The binder covered a largely helical surface of a CopG family transcriptional regulator from Actinomycetes: two helices and the loop between them, where leucines and isoleucines lay among charged side chains and histidines. Every structure and outcome described here was computed, and none was measured.

Target sequence: MADHVVPGEGPMTAVSVSMHSGTIGAVRGRVGKRGVSAYIEAAVQRQIERDNLDELIVAAEAEHGALTPEEISAKRKQLAAARERHHPGAA

Starting 64-residue minibinder: EPELTFPLRFRVGGQEFEFESSDPDELAEAAEDALEEIRENAPDFLDSAERIILYFFLDYFDSQ

Folding the sequences together gives this model.
């Protein structure tokens, strides 16, 4: 029930967190000390997106039952074949 | 009542994707386009996006 919040939107809010020094050190190594907040914001947004996708999958499996690997493979092949017929390599 | 309903909407890489066609051919084309964008811009999400779209096909056309 998070319909009233959109990740990445709204005013900046300061929060305090504790992390292992190795984690912060790795972040600083990648983006510099001035980039730490931006890196963390982006990483949290990606995690939220993944969690939301996982929830959709759980809901779909609750309704239909889990698809067999063979059913998944067949449907992927159907999508790939449709794409090849519509865009045969170049367009 | 189905949990995955028309329209299907999800967000990947800061971009929202939405599927709202009742025509299976149009839906397959939109899914194909979205998966190609995801493969290029957010490949870590590709497998999950494919699964959701596959379930959406089943739910949308097989639903009571």

The binder's second helix ran from target Arg46 past Leu53 to the loop at Leu67, while its first helix faced target Leu79, Arg83 and His86. Each mutant was made from, and compared with, the best binder so far, called the reference.

## Mutant 1

Leu4Lys/Ser48Leu ranked level with the starting design, which remained the reference. Leu4, in a binder loop, had rested on target Ala60, whereas lysine found no lasting partner. In the second helix, both serine and leucine at position 48 met target Leu53, so the larger side chain reached nothing new.

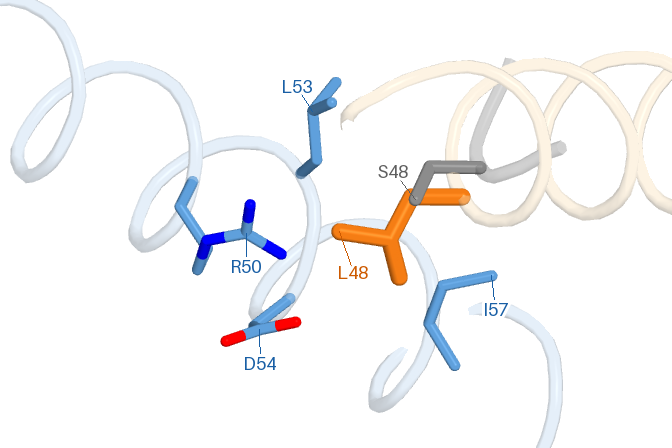
Ser48Leu beside target Arg50, Leu53 and Ile57, with the old side chain gray, the new one orange and target residues blue. In every panel, a dashed line is a polar contact in that particular model; only those that persist from model to model count as bonds in the text.

## Mutant 2

Glu32Leu/Asp59Glu ranked better and became the reference. In the first helix, Leu32 kept glutamate's contact with target Arg83 and added target Leu79, a natural partner for a nonpolar side chain. In the second helix, Glu59 lost aspartate's hydrogen bond to target His64 and stayed near the like charge of target Glu63. Leu32 therefore seemed the likelier contributor, although neither replacement was tested alone.

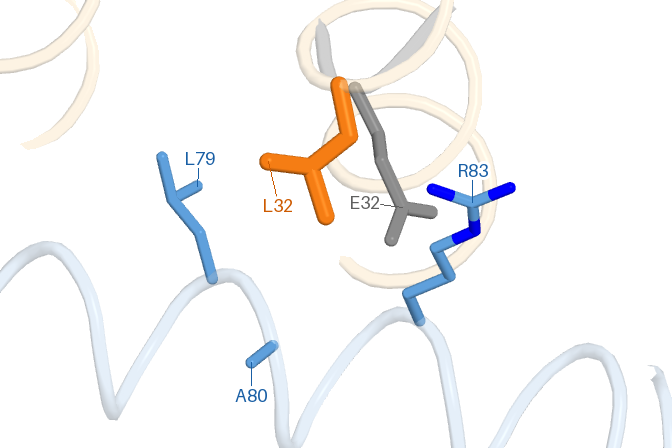
Glu32Leu near target Leu79 and Arg83, with the old binder superimposed on the new pose.

## Mutant 3

Leu32Asn/Glu50Trp underperformed in silico. Asn32 hydrogen-bonded to the backbone of target Leu79 but put a polar group beside its hydrocarbon side chain. Trp50, in the second helix, lay against target Arg76 and Leu79 but could not keep glutamate's salt bridge to Arg76. Either cost may have outweighed the new contacts.

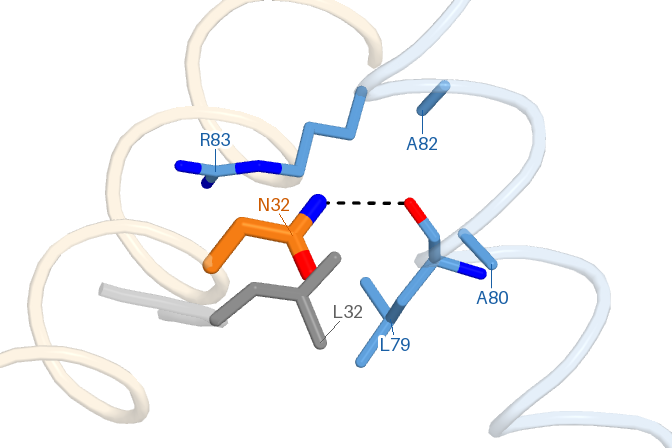
Leu32Asn beside target Leu79, Ala82 and Arg83.

## Mutant 4

Arg11Ser/Phe45Ile ranked far worse. Phe45, in the second helix, had spanned target Arg46, Glu49, Arg50 and Leu53, whereas isoleucine reached only Leu53. On the first strand, Ser11 merely grazed target Glu49, where arginine had rested, and binder Gly14 lost its backbone hydrogen bond to that residue. Both replacements apparently loosened the same end of the interface.

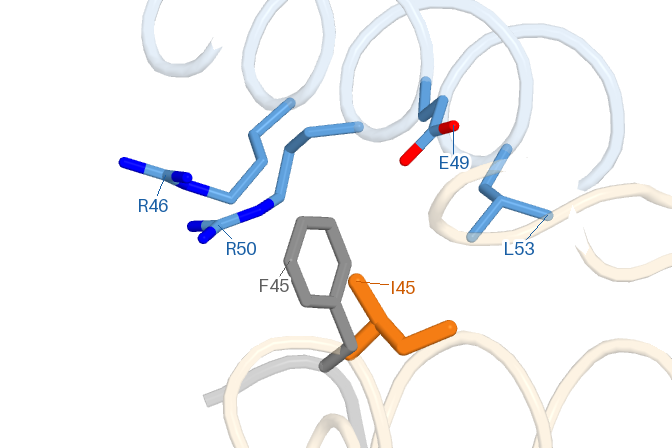
Phe45Ile facing target Arg46, Glu49, Arg50 and Leu53.

## Mutant 5

Phe45Leu/Phe57Leu outperformed the reference in silico, and both replacements were kept. Leu45 retained target Arg46, Arg50 and Leu53, while Leu57, farther along the helix, took over phenylalanine's contact with target Leu79. Leucine branches farther from the backbone than isoleucine and suits helices better, which may explain its wider reach at position 45, though the accompanying replacements differed.

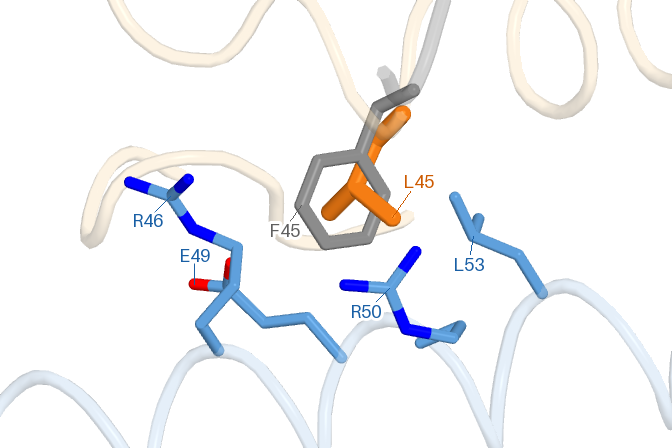
Phe45Leu facing target Arg46, Glu49, Arg50 and Leu53.

## Mutant 6

By the model, Asp33Glu/Asp62Arg was far less likely to bind. Asp33 in the first helix had formed a salt bridge with target Arg83, and Asp62 in the terminal loop another with target Lys75. Neither successor held a steady contact. Glutamate preserved the charge but perhaps misplaced it, while arginine brought a positive charge toward a lysine.

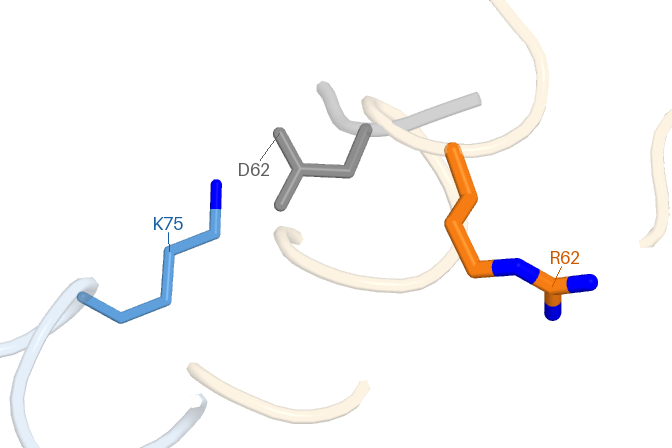
Asp62Arg and target Lys75.

## Mutant 7

Glu3Asp/Glu29Gln was expected to hurt. Binder loop position 3 only brushed the target with either side chain. In the first helix, Gln29 kept the hydrogen bond to target His87 but no longer lay against it. Removing a negative charge near the target's arginines may also have mattered.

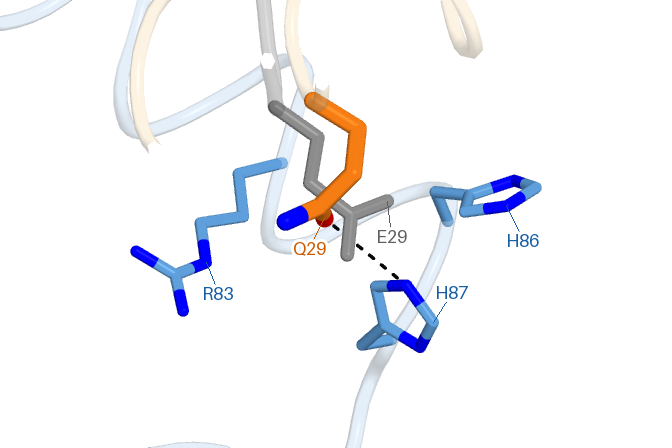
Glu29Gln near target Arg83, His86 and His87.

## Mutant 8

Leu45Asp/Glu59Thr ranked worse. Asp45 gained a salt bridge with target Arg50, but gave up leucine's nonpolar contacts and approached the negative target Glu49. Thr59 removed the like-charge pairing with target Glu63 and hydrogen-bonded to target His64. That looked favorable, so suspicion fell on position 45.

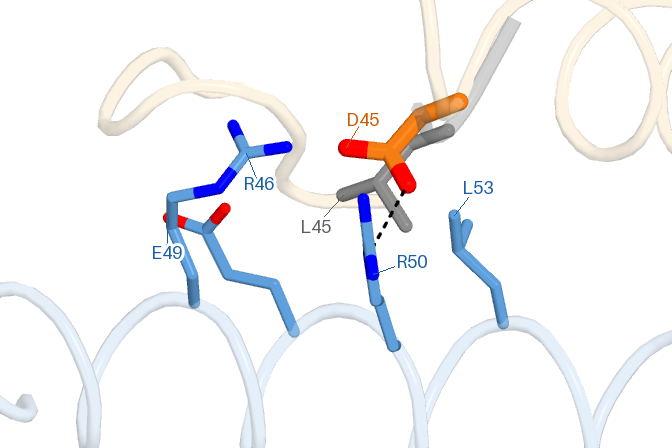
Leu45Asp among target Arg46, Glu49, Arg50 and Leu53.

## Mutant 9

Leu32Pro/Arg51Leu made binding less likely, by the model. Leu51, in the second helix, settled against target Ile57 and Ile72, where arginine had made only glancing contact with the target. Pro32, however, lost target Leu79, and neighboring binder Asp33 lost its salt bridge to target Arg83. Proline lacks a backbone amide hydrogen and may have distorted the first helix.

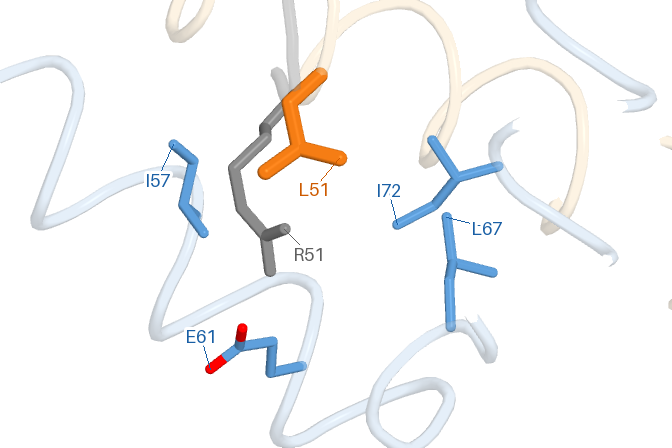
Arg51Leu near target Ile57, Glu61, Leu67 and Ile72.

## Mutant 10

Val12Lys/Glu29Gln underperformed severely in silico. The binder could not be placed reliably, so no new contacts could be read. Val12, on the first strand, had touched target Leu53. Because Glu29Gln had accompanied a smaller decline in mutant 7, a charged lysine beside this nonpolar patch was a plausible further cost.

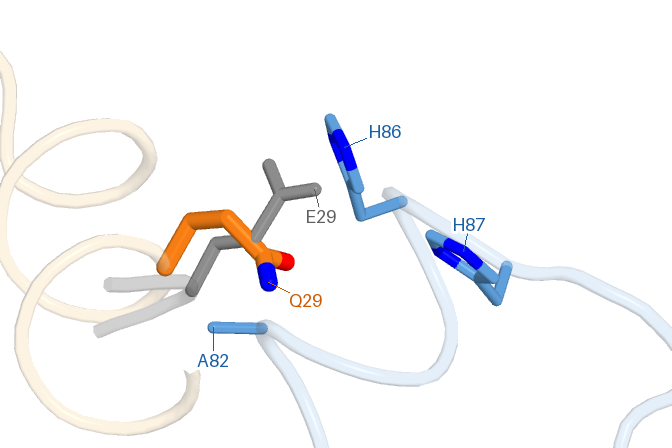
Glu29Gln with target Ala82, His86 and His87.

## Mutant 11

Asn41Trp/Leu45Gln ranked worse than the reference. Asn41, in the first helix, had skimmed target Arg46, and tryptophan found no stable partner despite its size. Gln45 kept target Arg50 and Leu53 but lost Arg46, as did the salt bridge from binder Asp44. A polar amide probably covered this patch less well than leucine.

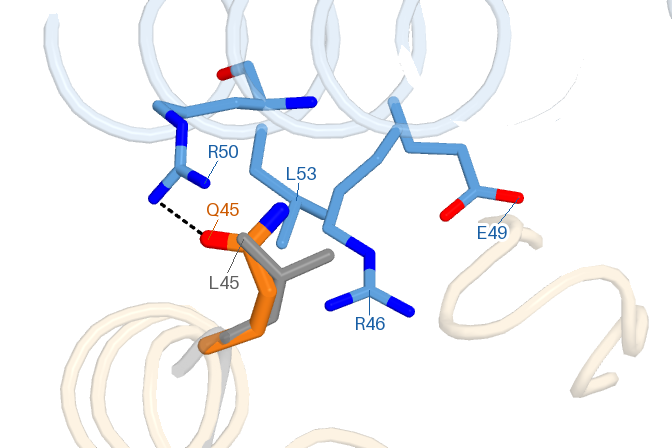
Leu45Gln beside target Arg46, Arg50 and Leu53.

## Mutant 12

Glu29Asp/Ile52Val was expected to help, and this mutant became the reference. Glu29 had engaged only target His87. The shorter Asp29 hydrogen-bonded to both His86 and His87, and added a salt bridge and a backbone hydrogen bond to target Arg83. Val52, in the second helix, preserved isoleucine's contacts with target Leu53, Leu56 and Ile57. The richer polar network offered an explanation, though valine may have contributed.

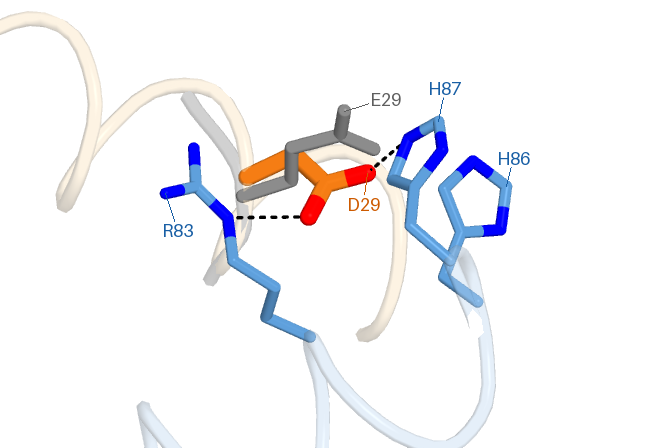
Glu29Asp near target Arg83, His86 and His87.

## Mutant 13

With Tyr55Asn/Leu58Arg, the design ranked far worse. Tyr55, in the second helix, had covered target Ala60, Glu61 and Leu67, hydrogen-bonding to Glu61 and the Leu67 backbone. Asparagine kept only the packing against Leu67 and bonded to the backbone of target Gly65. Arg58 exchanged leucine's contact with target His64 for Leu67, Lys75 and a salt bridge to Glu71, apparently too little compensation.

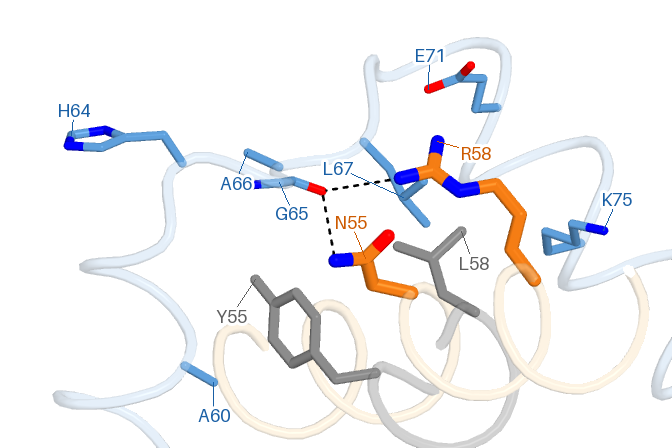
Tyr55Asn/Leu58Arg around target Ala60, His64, Gly65, Leu67, Glu71 and Lys75.

## Mutant 14

Ser48Leu/Leu58Arg left the ranking essentially unchanged and was not kept. Leu48 touched target Arg50 as well as Leu53, but binder Leu45 lost the latter. Arg58 retained target His64, added Leu67 and Lys75, and hydrogen-bonded to the target backbone at Ala60 and Gly65. Its tolerance here pointed to Tyr55Asn as the main liability in mutant 13.

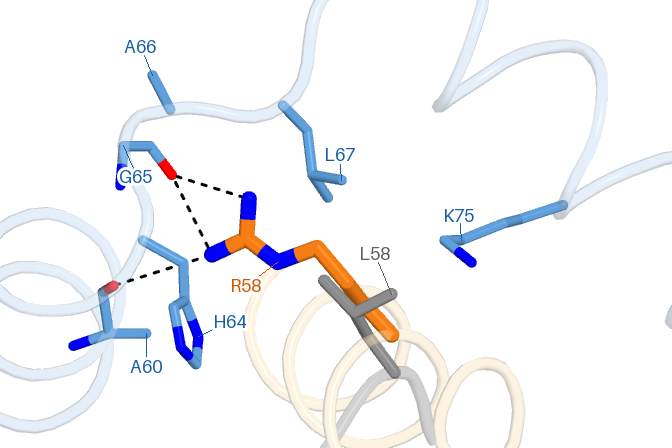
Leu58Arg among target Ala60, His64, Gly65, Leu67 and Lys75.

## Mutant 15

Leu32Asp/Tyr55Val was expected to hurt greatly. Asp32 still met target Arg83 but no longer reached Leu79. Val55 touched target Ala60 and Leu67, yet could not reproduce tyrosine's hydrogen bonds. Both binder helices thus lost contacts, and their shares in the decline could not be separated.

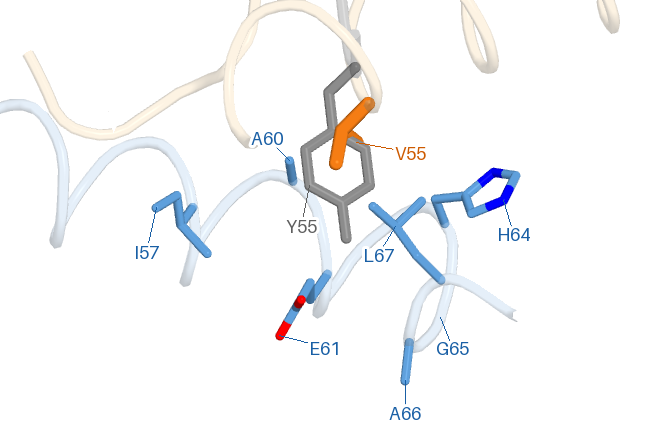
Tyr55Val beside target Ala60, Glu61 and Leu67.

## Mutant 16

Asp29Tyr/Asp44Leu underperformed the reference in silico. Tyr29 leaned on target Ala82 and His86 in place of aspartate's polar network. In the second helix, Leu44 stayed in contact with target Arg46 and Arg50 but forfeited the salt bridges to both. Uncharged bulk seemed a poor substitute for carboxylates at these basic sites.

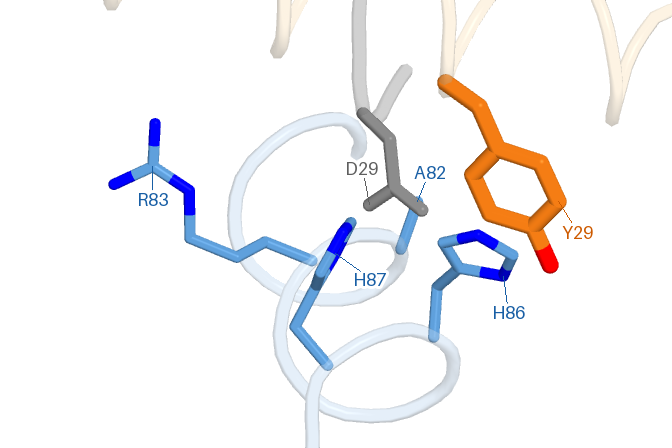
Asp29Tyr near target Ala82, Arg83, His86 and His87.

## The resulting design

Mutant 12 was the best overall and ranked far better than the start. It carried Glu29Asp/Glu32Leu/Phe45Leu/Ile52Val/Phe57Leu/Asp59Glu, and its interface was predicted with confidence.

Final sequence: EPELTFPLRFRVGGQEFEFESSDPDELADAALDALEEIRENAPDLLDSAERVILYFLLEYFDSQ

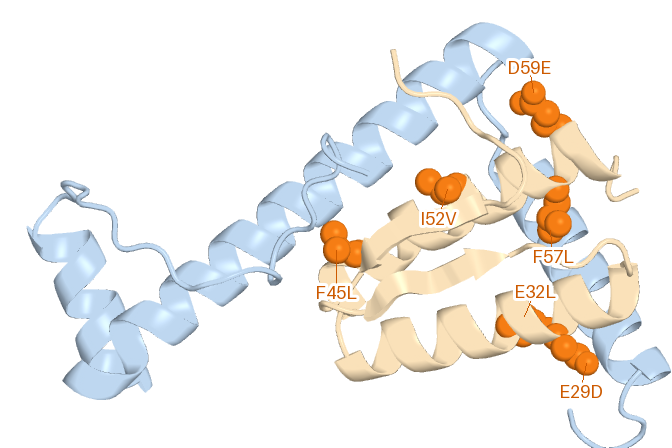
The final complex, with the target pale blue, the binder pale orange and side chains that differ from the start as orange spheres.

The predictions favored a binder that covered two nonpolar patches: Phe10, Leu45 and Val52 around target Leu53, and Leu32 and Leu57 on target Leu79. Between them, they favored tyrosine at binder position 55, able both to pack and to hydrogen-bond near the target loop. Acidic binder residues matched the surrounding positive charges, with Asp29 and Asp33 at target Arg83, Asp44 at target Arg46 and Arg50, and Glu50 at target Arg76. Binder positions 4, 48 and 58 appeared more tolerant.

Although paired replacements left individual effects uncertain, the predictions argued against polar residues or proline at binder position 32, polar residues or isoleucine at 45, lysine at 12, small side chains at 55, and the removal of carboxylates facing the target's arginines and lysine.